Minibinder mutations against a Parvularculaceae N-acetyltransferase

The target is an N-acetyltransferase from Parvularculaceae.

Target sequence: MNAPVIRPATNADCGKVRALIFAVLDEYGLEPAPKTTDSDLDDLEGFYAGGMFDVIETPEGDIIGTVGLWPLDGEGSEGAVELRKMYLKPGARGKGMGKLLLTHAIARARALGFTRIELQTNNVLEEALGLYGKFGFAPSARNEVERRCDQALALDL

Starting binder sequence: QREMTPEQIRELIMIFSRLLAGLAYREENGEDDFSDPEFKALLDEALSYFEPFGGTVVPTAKKYFSPEYFEKALNVIERYAERREQ

This is the structural model for those sequences.
């Protein structure tokens, strides 16, 4: 039996990625926003240019995890990247995959030359919140938080 | 010794992450690290990829991975290399 792999997404993956992410949002009672917050899922290669969007793929070709790094621009954002769309299918959770995925994203952020990771999240995502805390993410003083989110966190690299 | 380019560093990170995924999967399923031919092929790929960089691989990887994960990946590579020589 073959282990899953982590690889960059291509736009051929957009449908499977969207399906995974929208299913996870539904599970937690969070609403998809395909024309705004989730419009990045229409063009993974283009939207995440300068950063990354990577997936965990099974040997059967199923996508079971996602993570994106989107370069922040604007005043006060020099060297910052936003961690976006870090999700795992339920069957992949609690097996070290979340810790691995976040470890991977941090490694990629450092290699891309970023010095800080920012993210927005929601308290209902309890597993992710626990993981961010273990990695040393701390509250961020962001002015705005997306409708689907209730807090912002950051990690200095 | 040869320094790694940004693309080579990206590939190093992808290889380490794939090794770590394989280790987590095998630990969860109670499998020996070297019983899976495809995991062994990944270990062979890693050794072949790292060979031109020699002693640069370890210091480079330390910049990007936590000590826990770096040591896990290094340990499995070293154990595999020793077994392969026997």
């Amino acid at each position: 039996m073959n282990a899953p792999v982590i690889r960059p997404a291509t736009n051929a993956d957009c449908g499977k990625v969207r399906a995974l992410i929208f299913a996870v949002l539904d599970e937690y009672g969070l609403e998809p926003a395909p024309k705004t917050t989730d419009s990045d899922l229409d063009d993974l290669e283009g939207f995440y240019a300068g950063g990354m969007f990577d997936v965990i793929e099974t040997p059967e070709g199923d996508i079971i995890g996602t993570v994106g790094l989107w370069p922040l621009d604007g005043e006060g954002s020099e060297g910052a990247v936003e961690l976006r769309k870090m999700y795992l299918k339920p069957g992949a959770r609690g097996k070290g995959m979340g810790k691995l995925l976040l470890t991977h994203a941090i490694a990629r952020a450092r290699a891309l030359g970023f010095t800080r990771i920012e993210l927005q999240t929601n308290n209902v995502l309890e597993e992710a919140l626990g993981l961010y805390g273990k990695f040393g993410f701390a509250p961020s003083a962001r002015n705005e938080v997306e409708r689907r989110c209730d807090q912002a966190l950051a990690l200095d690299l | 010794q040869r320094e790694m380019t940004p693309e080579q560093i990206r590939e190093l990170i992808m290889i380490f992450s794939r090794l770590l995924a394989g280790l987590a999967y095998r630990e969860e399923n109670g499998e020996d690290d070297f019983s899976d031919p495809e995991f062994k092929a990944l270990l062979d790929e890693a050794l072949s990829y790292f060979e031109p960089f020699g002693g640069t691989v370890v210091p480079t990887a330390k910049k990007y991975f936590s000590p826990e994960y770096f040591e896990k990946a290094l340990n499995v590579i070293e154990r595999y290399a020793e077994r392969r020589e026997q």

All structures and binding effects described here are computed predictions, not measurements.

Design 1. Mutating the starting binder with S17T and Y69D is predicted to impair binding. In helix 1, T17 keeps serine's hydrogen bond to target H104 and adds contact with target I6. In helix 4, Y69 lies against target K99 and T103, whereas the short D69 only grazes T103. The salt bridge from binder E68 to target K99 also disappears, so the damage probably centers on helix 4.

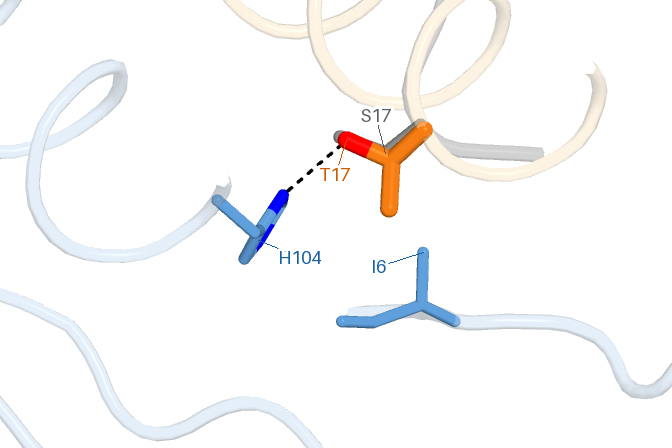
S17T with target I6 and H104; the old side chain is gray, the new one orange and target residues blue. Only one of the repeated predictions is pictured each time, with dashes for its possible hydrogen bonds; the description keeps to bonds found in a majority of the models.

Design 2. K63W with E68W is strongly disfavored by the calculation, and no reliable pose emerges. K63, in helix 3, only brushes target R110 in the starting complex, while E68 pairs with target K99. Losing that charge pair and adding two bulky rings could both contribute.

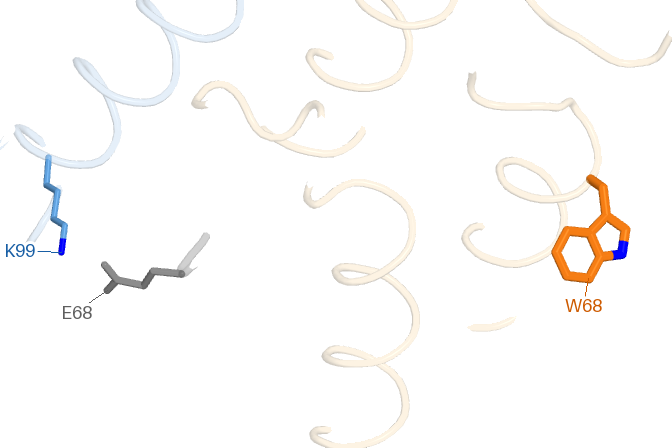
E68W laid onto the earlier pose, beside target K99.

Design 3. M14W and S17L, both in helix 1, are predicted to impair binding severely, leaving the pose uncertain. The flexible M14 normally fits among target I6, R7, P8, H104 and R108, where a rigid indole may be too large. Leucine also cannot replace serine's hydrogen bond to target H104.

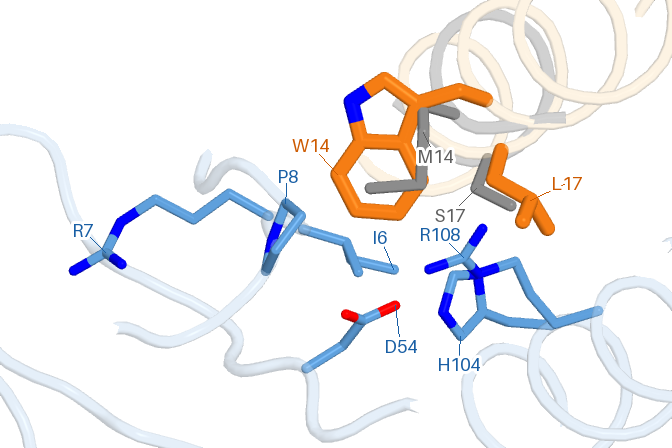
M14W and S17L among target I6, P8, H104 and R108.

Design 4. The calculation strongly disfavors A21D with E38A and finds no dependable pose. A21, in helix 1, lightly touches target P4, M97 and L100, so aspartate would put a charge in nonpolar surroundings. In helix 2, alanine cannot keep the hydrogen bond from E38 to target N2.

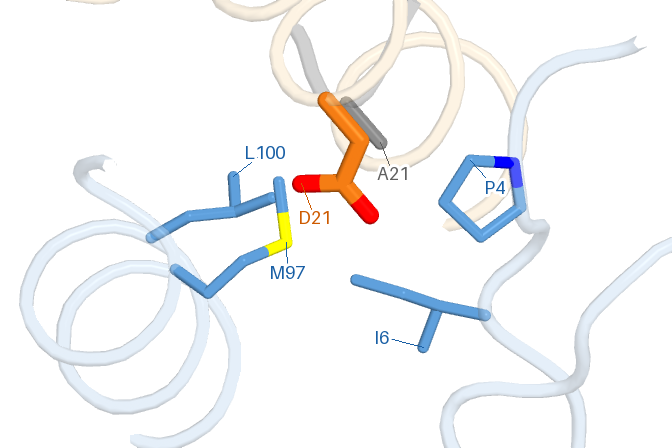
A21D laid onto the earlier pose, near target P4, M97 and L100.

Design 5. M14I with S17T leaves predicted binding about unchanged. I14 retains only target P8 from methionine's broad set of contacts, while T17 holds the bond to target H104 and adds target I6 and L100. Both may be tolerated, or their effects may cancel. The starting binder remains the current lead.

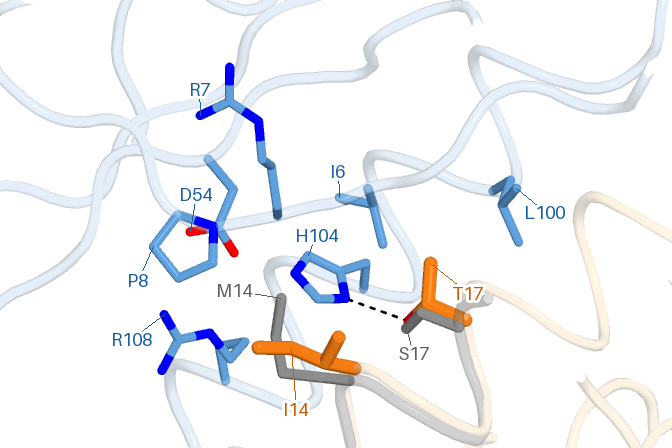
M14I and S17T with target I6, P8, L100 and H104.

Design 6. Y25F with E38R is predicted to improve binding. In helix 1, F25 keeps the ring against target A3 and P4 but loses target M1. R38 gives up the hydrogen bond to target N2, still rests against it, and reaches target P59. A less polar ring or arginine's longer reach could explain the gain. This becomes the current lead.

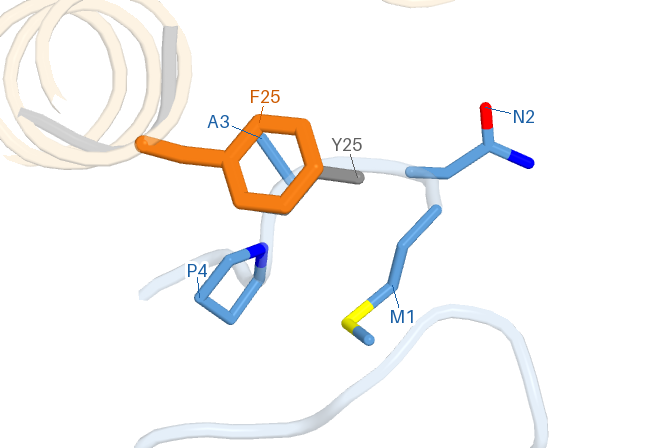
Y25F beside target M1, N2, A3 and P4.

Design 7. A21I and A24Q, both in helix 1, are strongly favored by the calculation. Both alanines barely reach the target. I21 now nestles against target P4, I6 and M97, while Q24 hydrogen-bonds to the target K95 backbone and contacts target L100. Binder R18 also gains a bond to the target I6 backbone. The larger side chains appear to fill unused space, and both join the current lead.

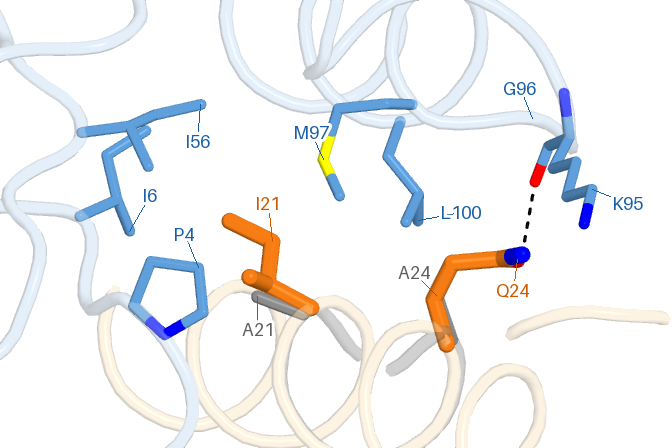
A21I and A24Q with target P4, I6, K95, M97 and L100.

Design 8. Q24Y with Y69V is predicted to impair binding. Y24 keeps the backbone bond to target K95 and spreads across target K95, G96, M97 and L100. V69, however, hardly reaches the helix where Y69 covers target K99, L100 and T103, and binder R18 loses its backbone bond. These losses plausibly outweigh the added packing.

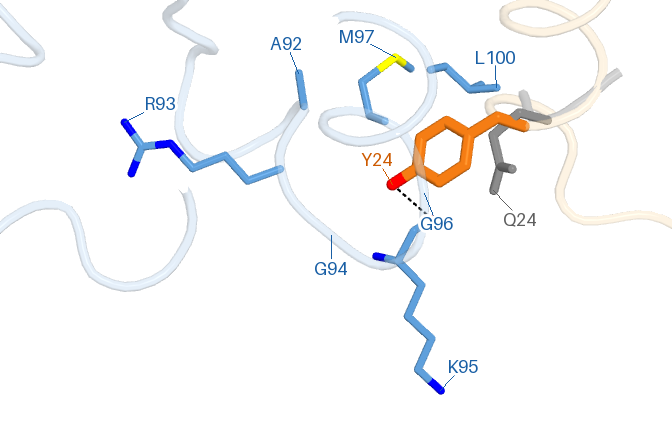
Q24Y near target K95, G96, M97 and L100.

Design 9. The calculation favors R10Q with R26H, both in helix 1. R10 lies against target R108, bringing two positive charges together, whereas neutral Q10 hydrogen-bonds to it and contacts target L112. H26 just brushes target M1 and A3, where R26 has no steady contact, and binder D36 gains a bond to the target A3 backbone. Relief of repulsion is a plausible, though unisolated, cause. Both mutations enter the current lead.

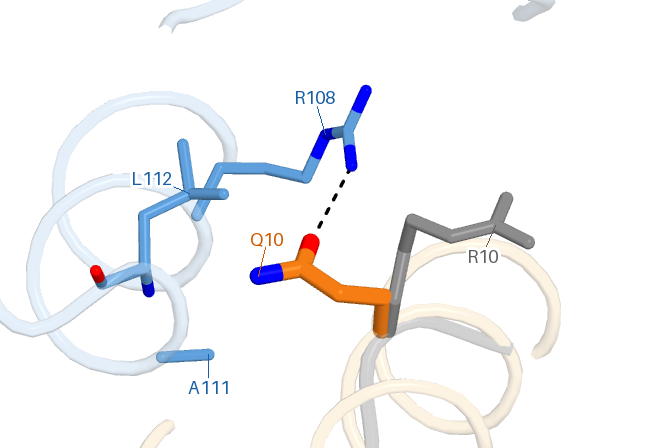
R10Q with target R108, A111 and L112.

Design 10. E31I with P37W is predicted to impair binding. Loop residue E31 rests on target M1, a contact that I31 loses. In helix 2, W37 skims target N2 just as proline does. The added hydrophobic bulk therefore finds no new partner and may simply remain exposed.

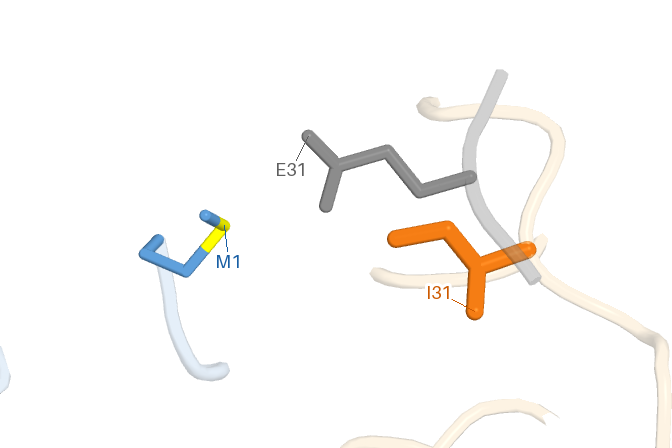
E31I near target M1.

Design 11. M14I and S17T, now made on the current lead, again have little predicted effect on binding. I14 exchanges target I6 and H104 for R108 while keeping P8. T17 preserves its bond to target H104 and picks up I6, perhaps compensating. Neither is carried forward.

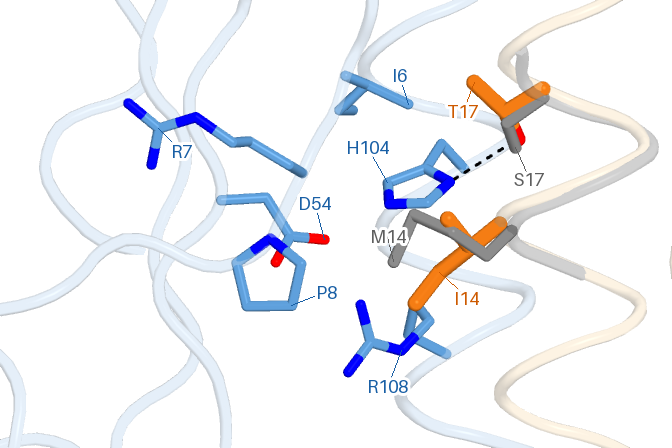
M14I and S17T with target I6, P8, H104 and R108.

Design 12. The calculation is essentially indifferent to I9V with Y69F. Either side chain at position 9, in helix 1, only grazes target A111. F69 covers target K99, L100 and T103 as tyrosine does, suggesting that the ring matters more than its hydroxyl. The current lead stays.

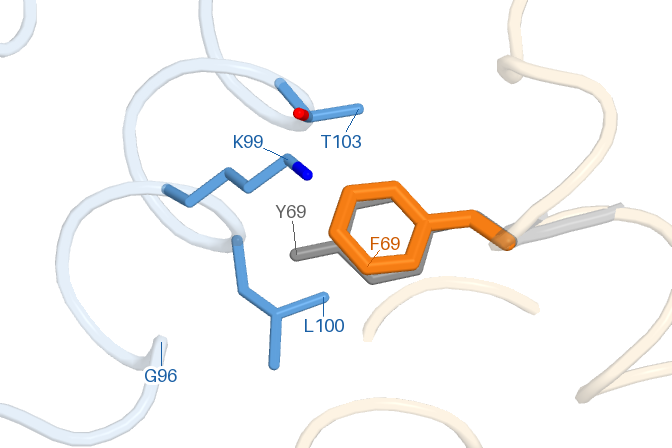
Y69F against target K99, L100 and T103.

Design 13. M14I with L74D is disfavored by the calculation. I14 makes the same contacts as in design 11, and binder E31 loses target M1. Position 74, in helix 4, has no steady target contact either way, so the contacts explain little. Aspartate may disturb the binder's own fold, or I14 may need T17 beside it.

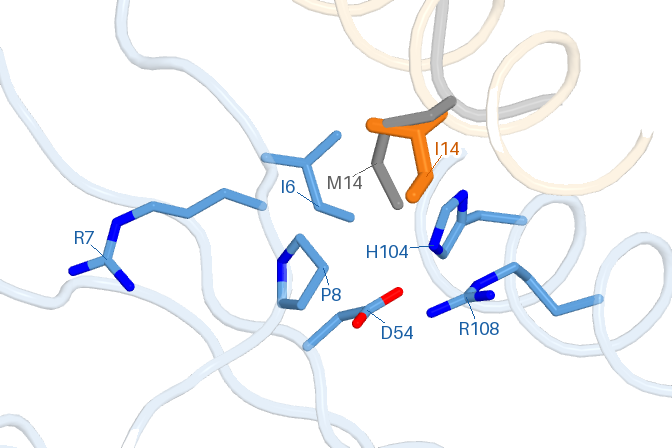
M14I among target I6, P8, H104 and R108.

Design 14. With Q1D and E28N, predicted binding holds about steady. The binder's first residue makes no lasting target contact in either form. In helix 1, N28 keeps glutamate's packing against target K95 and adds a hydrogen bond to its backbone. A negative charge seems unnecessary here, but neither mutation is kept.

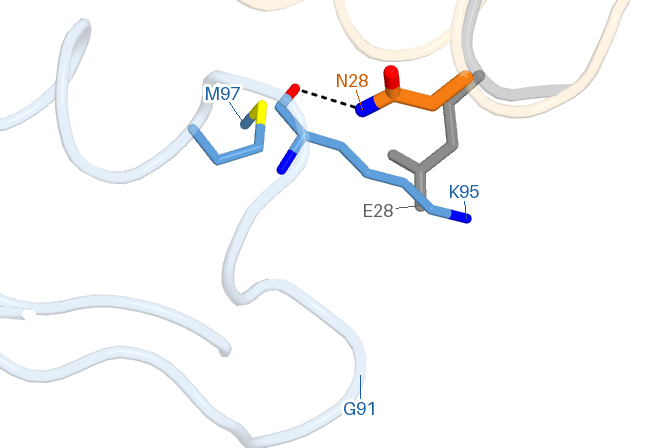
E28N near target K95 and M97.

Design 15. I21D with E31I is predicted to impair binding severely, with no trustworthy pose. Aspartate replaces an isoleucine seated among target P4, I6, I56 and M97, while E31I alters the loop contact with target M1. Design 10 retains a pose with I31, so charge in the hydrophobic patch is the likelier cause, echoing design 4.

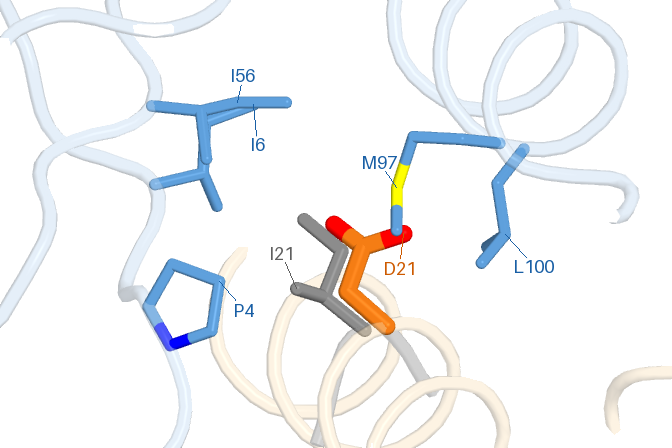
I21D laid onto the earlier pose, among target P4, I6, I56 and M97.

Design 16. S17K with Y69W is strongly disfavored, and the calculation cannot place the binder reliably. Lysine puts a long, charged chain where the small S17 bonds to target H104. Tryptophan enlarges the ring lying on target K99, L100 and T103. Either could crowd the interface.

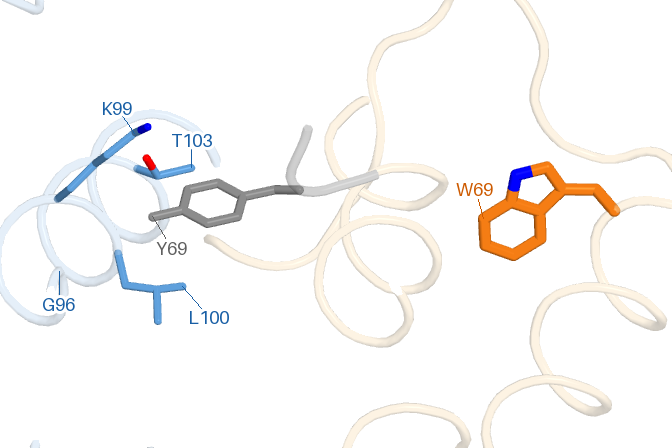
Y69W laid onto the earlier pose, beside target K99, L100 and T103.

Design 17. I13L with Y69R is predicted to impair binding sharply. In helix 1, L13 keeps isoleucine's contact with target A107 but loses R108. R69 abandons target L100 and T103 and sets a positive charge beside target K99. Repulsion and lost packing probably combine.

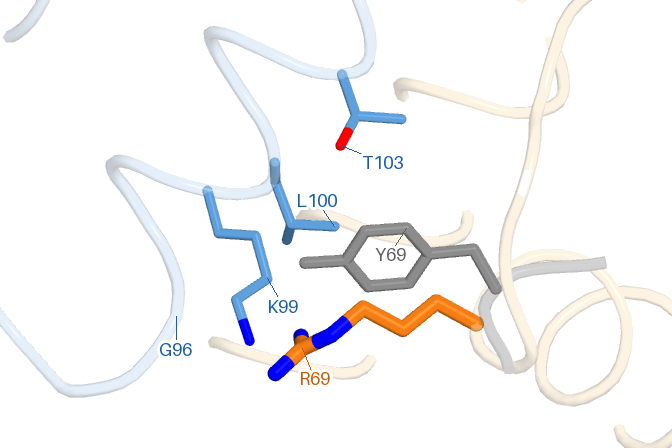
Y69R near target K99, L100 and T103.

The best overall is design 9, which carries R10Q, A21I, A24Q, Y25F, R26H and E38R. It has a confidently modelled interface and is predicted to bind far better than the starting binder.

Final binder sequence: QREMTPEQIQELIMIFSRLLIGLQFHEENGEDDFSDPRFKALLDEALSYFEPFGGTVVPTAKKYFSPEYFEKALNVIERYAERREQ

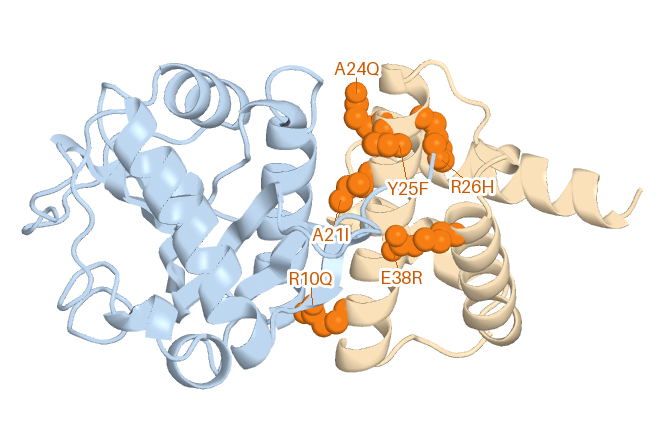
The final complex, with the target pale blue, the binder pale orange and side chains that differ from the start as orange spheres.

The predictions favor a binder whose helix 1 carries most of the interface, though paired mutations make each preference an inference. Position 21 suits a branched hydrophobic residue against target P4, I6, I56 and M97, with glutamine at 24 bonding to the target K95 backbone. Position 17 suits serine or threonine for target H104, and position 10 a neutral hydrogen-bonding partner for target R108. Binder I13 and M14 supply nonpolar packing, while F25 and R38 cover the target's N-terminal stretch.

Along the target helix from K99 to A111, the predictions favor tyrosine or phenylalanine at binder position 69, with E68 kept opposite target K99 and Y64 against target A107, R110 and A111. They argue against aspartate at 21, large side chains at 17, tryptophan at 14 or 68, and short, charged or oversized replacements at 69.